Designing a minibinder against a nuclear transport factor 2 family protein

How does a small helical protein grip a surface where oily side chains lie next to charged ones? That is the problem posed by this site on a nuclear transport factor 2 family protein from Sphingomonadaceae. Covering nonpolar groups is generally favorable, but taking water away from a charge is costly unless a partner replaces it. Every structure and outcome here is a model's prediction, not a measurement.

Target sequence: MSRELYPEEPAMTDRWIRDQLEVRCCIESYSDAVMRRDSGAVMALWADDCRWGVPDMPGLEEVLGKDAIRKAFEDAQALFPFVFLLCVPQHVAIDGDQAVARTYTTETLKDHSGSIRKALGRYDDRLDRIDGRWLFTERIWTMLFSE

Starting binder, 94 residues: SLLGILGDEGDPLYRELKRSIRRAFPRLADAFLEVLREARERLEARPGPDSEDILRIVLEVAKENYDFESQEVMVFMFALAVRLRIAREAEAAQ

Predicted structure:
């Protein structure tokens, strides 16, 4: 009877592991879609009610809804013919059908002059589980370093 | 033509871009507006430059002739890219 030190029941452990993996895969799928320049794939990872923010970027402090986010993404694409982006989720906290994540980013961009720019940042992410899928409701990007 | 965005006072998108630049860069606005004028001069010799041509030449001028910080250039270039998209959409709708 006193087997409390044994692993948790599979259903509880499986649910937590599945949620962790799915949230992290959503975050990683975002950077892949960005690198493929696939605005449809990027937008498919967003919930209908959503916001994206880059507080230090005039014009992008708060972008509400999928249509506006798509336009902002495509405007950024016009500036950088090459983008390599990795989104690395470091902390994912799940509470039922809601999650928050701290996701570090590293970007290498080539502008139209051929110059290379590097930026390190952090997303403070919020996600909801909607119809069996984890989707972004908020991504707020803070620049940590650029050159 | 898309070149109106680079300094045509009769172009409402240029006037909006100018106001955006002045709000974002009170001290540097004149320098960024000069970048637009210099880029326009380079582009006027070309038949029908597209948005990529405009963005490339404006960026080239900004990097060659001025000592802006990278973030300042990024903010400036994004403001331009937005207005170029709007101008293209307006032309396509005609």
């Amino acid at each position: 009877m006193s087997r409390e030190l044994y692993p948790e029941e599979p259903a509880m452990t499986d649910r937590w592991i599945r949620d962790q993996l799915e949230v992290r895969c959503c975050i990683e799928s975002y950077s892949d879609a960005v690198m493929r320049r696939d605005s449809g794939a990027v937008m498919a990872l967003w919930a209908d009610d959503c916001r994206w923010g880059v507080p230090d970027m005039p014009g992008l402090e708060e972008v509400l809804g999928k249509d506006a986010i798509r336009k902002a993404f495509e405007d950024a694409q016009a500036l950088f013919p090459f983008v390599f982006l990795l989104c690395v989720p470091q902390h994912v906290a799940i509470d039922g059908d809601q999650a928050v994540a701290r996701t570090y980013t590293t970007e290498t961009l080539k502008d139209h002059s051929g110059s290379i720019r590097k930026a390190l940042g952090r997303y403070d992410d919020r996600l909801d589980r909607i119809d069996g899928r984890w989707l972004f409701t908020e991504r707020i990007w803070t620049m940590l370093f650029s050159e | 033509s898309l070149l109106g965005i680079l300094g045509d006072e009769g172009d409402p998108l240029y006037r909006e871009l100018k106001r955006s630049i002045r709000r974002a860069f009170p001290r540097l606005a004149d320098a960024f507006l000069e970048v637009l004028r210099e880029a326009r001069e380079r582009l006027e010799a070309r038949p029908g430059p597209d948005s990529e041509d405009i963005l490339r030449i404006v960026l080239e001028v900004a990097k060659e002739n001025y000592d802006f910080e990278s973030q300042e250039v990024m903010v400036f270039m994004f403001a331009l890219a937005v207005r170029l998209r709007i101008a293209r959409e307006a032309e396509a709708a005609q």

The binder meets the target with two helices. Helix 4 lies against target A78 and the stretch from D111 to S115, while helix 5 reaches target M57, P58, L60, K71, D75, L79 and R117. Each step makes a substitution in the best design so far and is judged against that design.

1. Is M74R harmful or helpful? Prediction: harmful, apparently. Binder M74, on helix 5, rests against M57 in a target loop. With arginine there, the model cannot place the binder reliably, plausibly because a charge is a poor match for a nonpolar methionine. M74 stays.

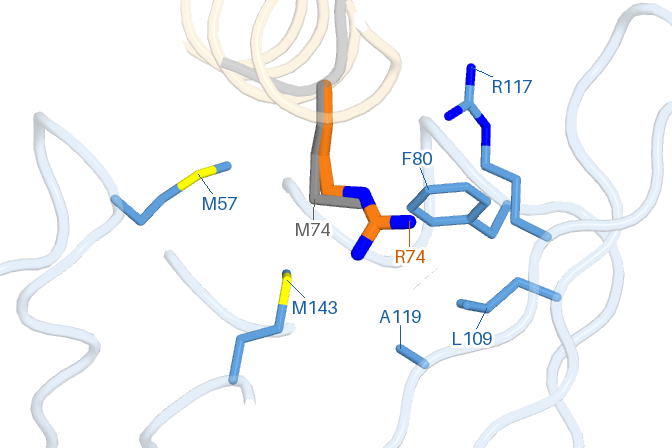
M74R laid onto the earlier design's pose, with the old side chain gray, the new one orange, and target residues including M57, F80 and R117 blue. Dashes in these pictures mark polar contacts in a single prediction; only those that persist from model to model count as bonds in the text.

2. If we make R85W, do we lose affinity? Prediction: yes, affinity falls. Binder R85, on helix 5, lies against target K71 and D75 and forms a salt bridge with the aspartate. Tryptophan yields no dependable arrangement of the complex. Losing the bridge may cost more than is gained by removing a positive charge beside K71. R85 stays.

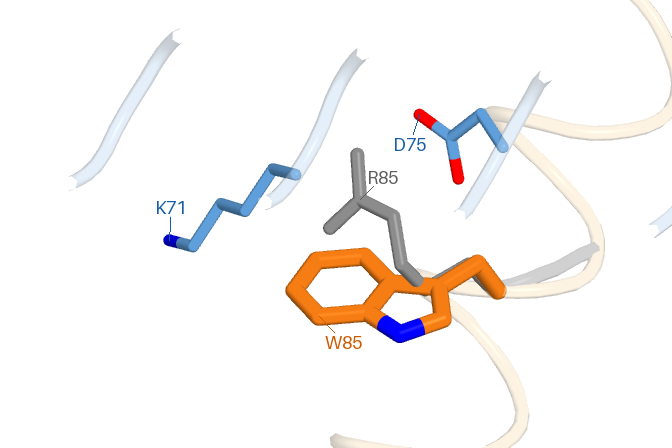
R85W laid onto the earlier design's pose, beside target K71 and D75.

3. After S70E, how well does this binder bind? Prediction: probably far better than before. Binder S70, on helix 5, hydrogen-bonds to target R117. The glutamate holds no consistent target contact in this model, although binder F78 gains one with target A76. These contacts hardly explain so large a gain, but attraction between the new negative charge and R117 is a reasonable guess. S70E is carried forward.

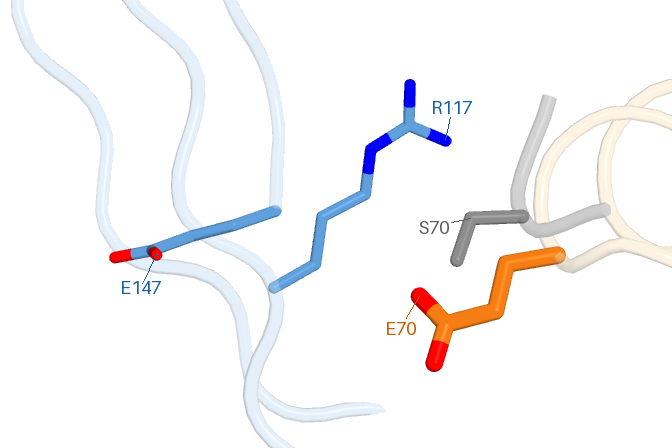
S70E with target R117 and E147.

4. Is F78R harmful or helpful to the complex with the target? Prediction: very harmful. Binder F78, in the middle of helix 5, sits among target M57, G59, L60, D75, A76 and L79. Arginine finds no lasting partner, the binder shifts, and its M74 and V75 lose contact with target M57, with M74 also leaving target R117. The aromatic ring seems to anchor the helix in a mostly nonpolar patch. F78 stays.

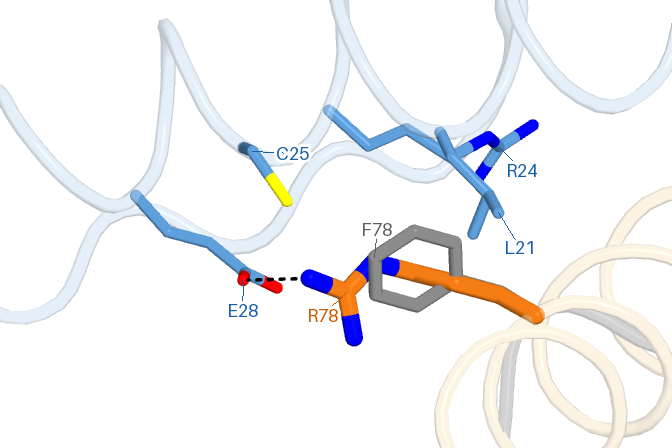
F78R with the old binder laid onto the new pose, showing target L21, R24, C25 and E28.

5. Is M74L harmful or helpful? Prediction: helpful, apparently. In the best design so far, binder M74 touches target M57, F80 and R117. Leucine keeps the nonpolar partners and gives up R117. Unlike the arginine of step 1, it preserves the oily character of this position, and being less flexible than methionine it may settle into place at a lower cost. M74L is carried forward with S70E.

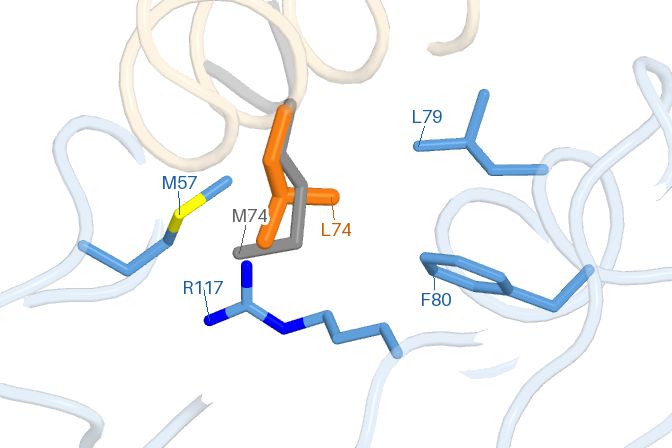
M74L with target M57, L79, F80 and R117.

6. If we make L55Q, do we lose affinity? Prediction: yes, affinity falls sharply. Binder L55, on helix 4, leans on A78 and L79 of a target helix. With glutamine, the binder's placement becomes uncertain. The two side chains are similar in size, so the likelier trouble is a polar amide facing side chains that offer it no hydrogen bond. L55 stays.

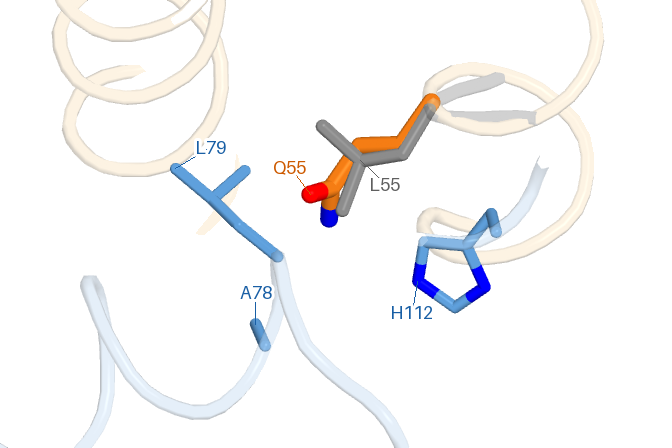
L55Q laid onto the earlier design's pose, near target A78, L79 and H112.

7. After L74E, how well does this binder bind? Prediction: probably far less well than before. Binder L74 nestles against target M57 and F80, and glutamate leaves the model without a trustworthy complex. Both a positive and a negative charge have now fared poorly here, which suggests that the position needs to be nonpolar. L74 stays.

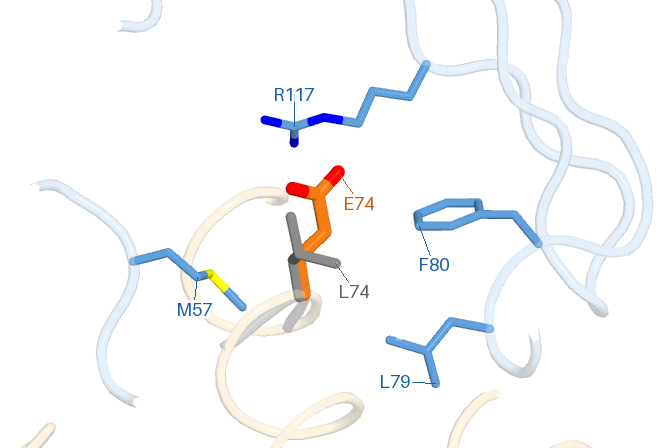
L74E laid onto the earlier design's pose, near target M57, L79, F80 and R117.

8. Is V82K harmful or helpful to the complex with the target? Prediction: helpful. Binder V82, on helix 5, sits against target D75. Lysine only grazes that residue, while binder A81 picks up a contact with target L79. No salt bridge appears, so the benefit may come from longer-range attraction to the aspartate or a subtly different seating of the helix. V82K is carried forward with S70E/M74L.

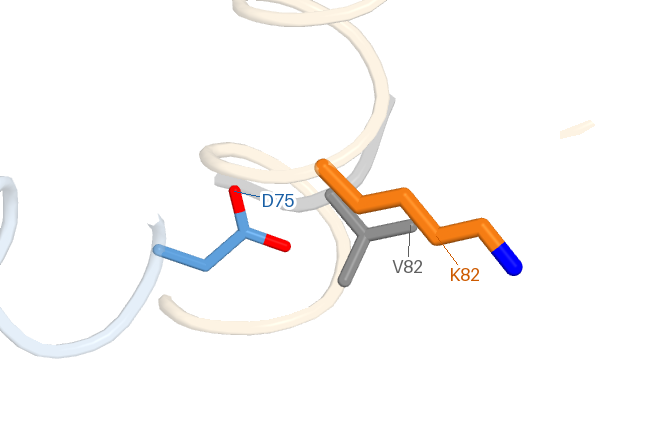
V82K with target D75.

9. Is E70R harmful or helpful? Prediction: harmful, apparently. In the model of the best design so far, binder E70 now forms a salt bridge with target R117. Arginine instead hydrogen-bonds to the backbone of target I116 and E147, and binder Q71 gains a hydrogen bond to R117. The new bonds presumably cannot make up for turning attraction to R117 into repulsion. E70 stays.

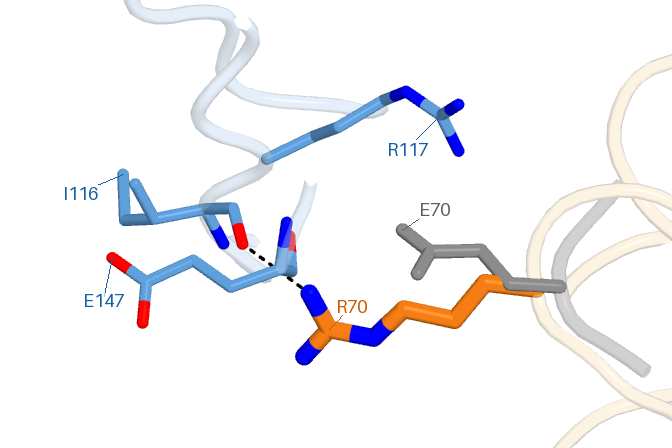
E70R with target I116, R117 and E147.

10. If we make V75R, do we lose affinity? Prediction: yes, a great deal of it. Binder V75, on helix 5, fits against M57 and P58 in the target loop. With arginine, no reliable binding position emerges. A long, charged side chain probably does not suit this small nonpolar contact, though the step cannot separate size from charge. V75 stays.

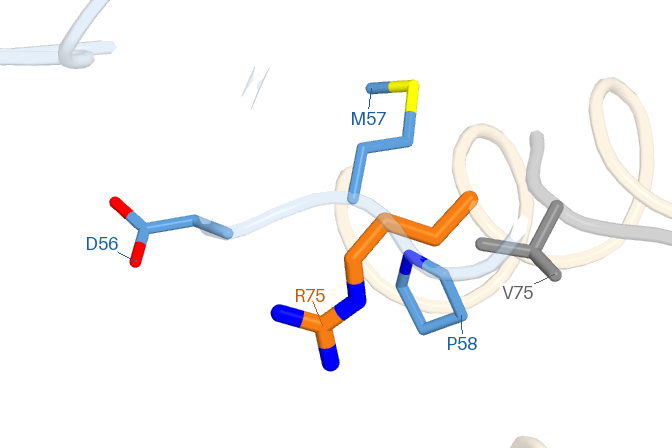
V75R with target D56, M57 and P58.

11. After K82Y, how well does this binder bind? Prediction: probably much less well than before. Lysine and tyrosine both just brush target D75, so their direct contacts do not explain the drop. Elsewhere, binder F78 loses its contact with target M57. The bulky ring may disturb the seating of helix 5, and it also removes the charge that may have helped in step 8. K82 stays.

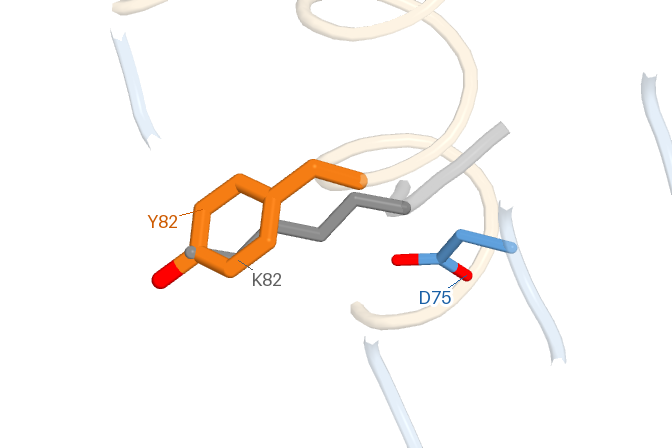
K82Y with target D75.

12. Is E70D harmful or helpful to the complex with the target? Prediction: neither; roughly neutral. The shorter aspartate scarcely reaches target R117, where glutamate makes a salt bridge, but binder Q71 gains a hydrogen bond to that arginine. Taken with the serine and arginine variants, this suggests that negative charge near R117 matters more than the exact geometry of a bridge. E70 stays.

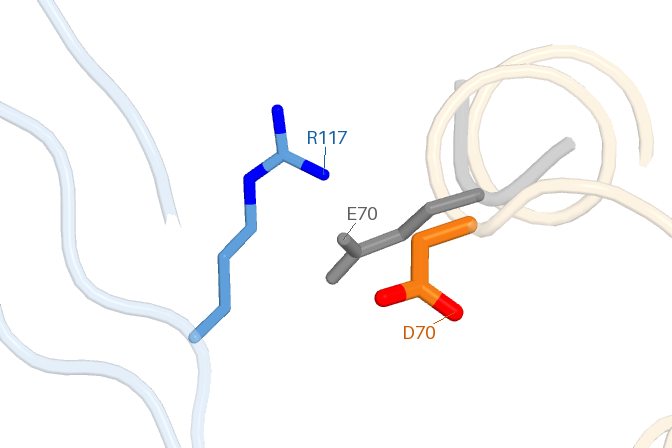
E70D with target R117.

13. Is Q71R harmful or helpful? Prediction: neither, apparently. Binder Q71, on helix 5, makes only glancing contact with target D56 and M57. Arginine forms a hydrogen bond to the backbone of D56. Such a bond may add little because it replaces bonds that both partners would otherwise make with water. Q71 stays.

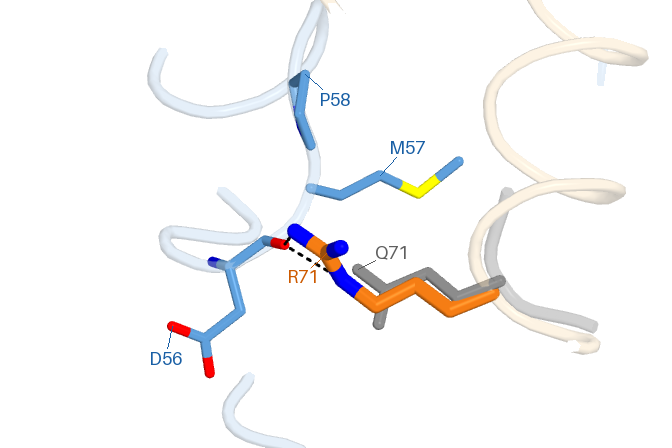
Q71R with target D56, M57 and P58.

14. If we make R85Y, do we lose affinity? Prediction: yes, affinity falls steeply. Binder R85 still lies along target K71 and pairs with target D75, whereas the tyrosine variant cannot be placed with any certainty. As with tryptophan in step 2, a large ring seems no substitute for the charge pair, even with a hydroxyl able to donate a hydrogen bond. R85 stays.

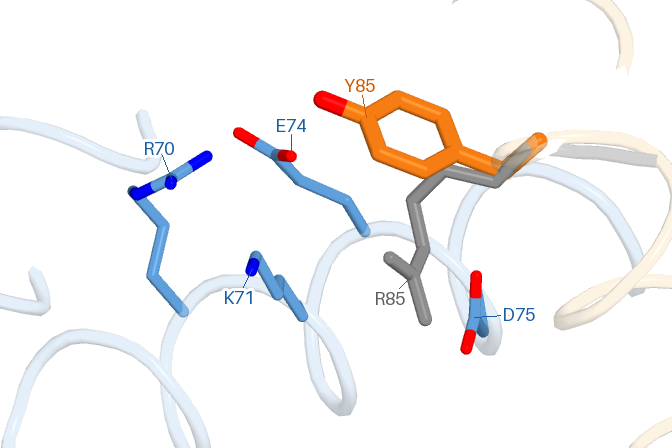
R85Y laid onto the earlier design's pose, near target R70, K71, E74 and D75.

15. After R85D, how well does this binder bind? Prediction: probably far less well than before. Binder R85 has both a like charge, target K71, and an opposite charge, target D75, as neighbors. Aspartate could in principle pair with the lysine, but the model finds no convincing complex. It is probably too short to replace the arginine's contacts and is likely repelled by D75. R85 stays.

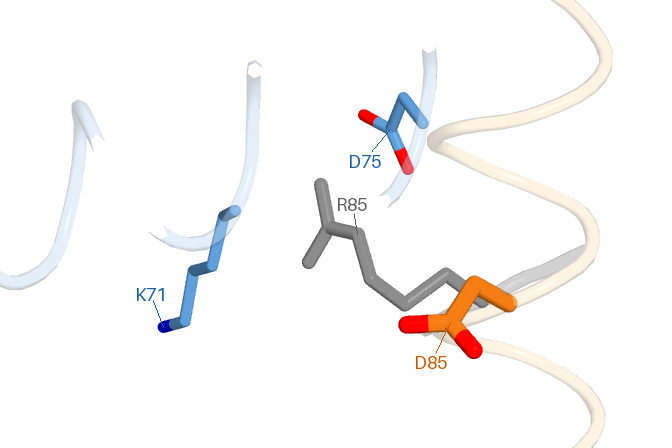
R85D laid onto the earlier design's pose, beside target K71 and D75.

16. Is L59I harmful or helpful to the complex with the target? Prediction: neither; roughly neutral. Binder L59, on helix 4, lies across target D111, H112 and S113, and isoleucine covers the same residues. Binder K63 loses its hydrogen bond to target S113 at no evident net cost. Either branched shape seems to suit this surface. L59 stays.

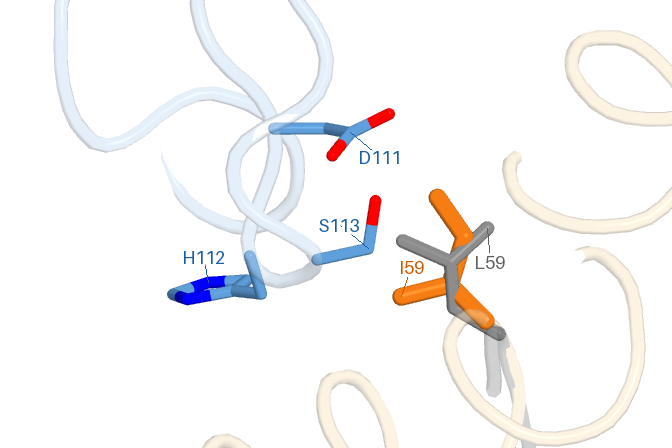
L59I with target D111, H112 and S113.

17. Is R56K harmful or helpful? Prediction: neither, apparently. Binder R56, on helix 4, rests on target H112, and lysine does the same. Both are long and positively charged, so the contact seems not to depend on arginine's particular end group. R56 stays.

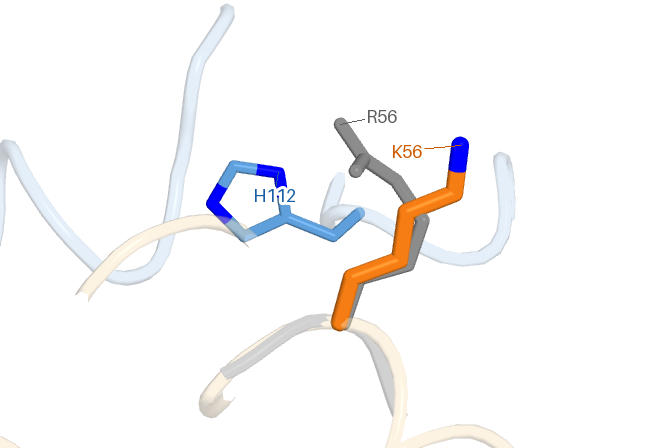
R56K with target H112.

The best design overall is S70E/M74L/V82K. It is predicted to bind far better than the starting design, and its interface is modelled with confidence.

Final sequence: SLLGILGDEGDPLYRELKRSIRRAFPRLADAFLEVLREARERLEARPGPDSEDILRIVLEVAKENYDFEEQEVLVFMFALAKRLRIAREAEAAQ

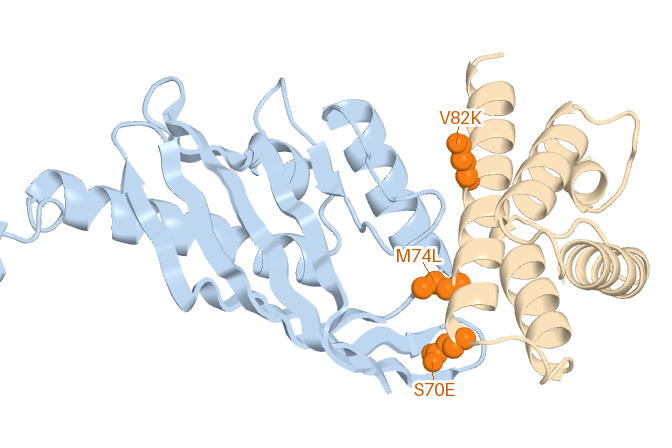
The whole final complex, with the target pale blue, the binder pale orange and the side chains of S70E/M74L/V82K as orange spheres.

What does this target want from a binder? The predictions favor a nonpolar center. Binder F78 supplies an aromatic ring between target M57, L60, A76 and L79. Around it, binder L74 covers target M57 and F80, binder V75 meets target M57 and P58, and binder L55 meets target A78 and L79. Leucine is preferred to methionine at 74, and every charged or polar replacement tried at these positions fares worse.

Around that center, the predictions favor complementary charges: glutamate or aspartate at binder position 70 near target R117, and arginine at 85 and lysine at 82 near target D75. Binder positions 56, 59 and 71 tolerate the single alternative tried at each. Binder E52, K63, M77 and A81 also touch the target, K63 through a salt bridge with target D111, but no step tests them.

The predictions argue against putting charge or polarity into the nonpolar center, reversing the charge at binder position 70 or 85, and trading the positive side chain at 82 or 85 for an aromatic ring.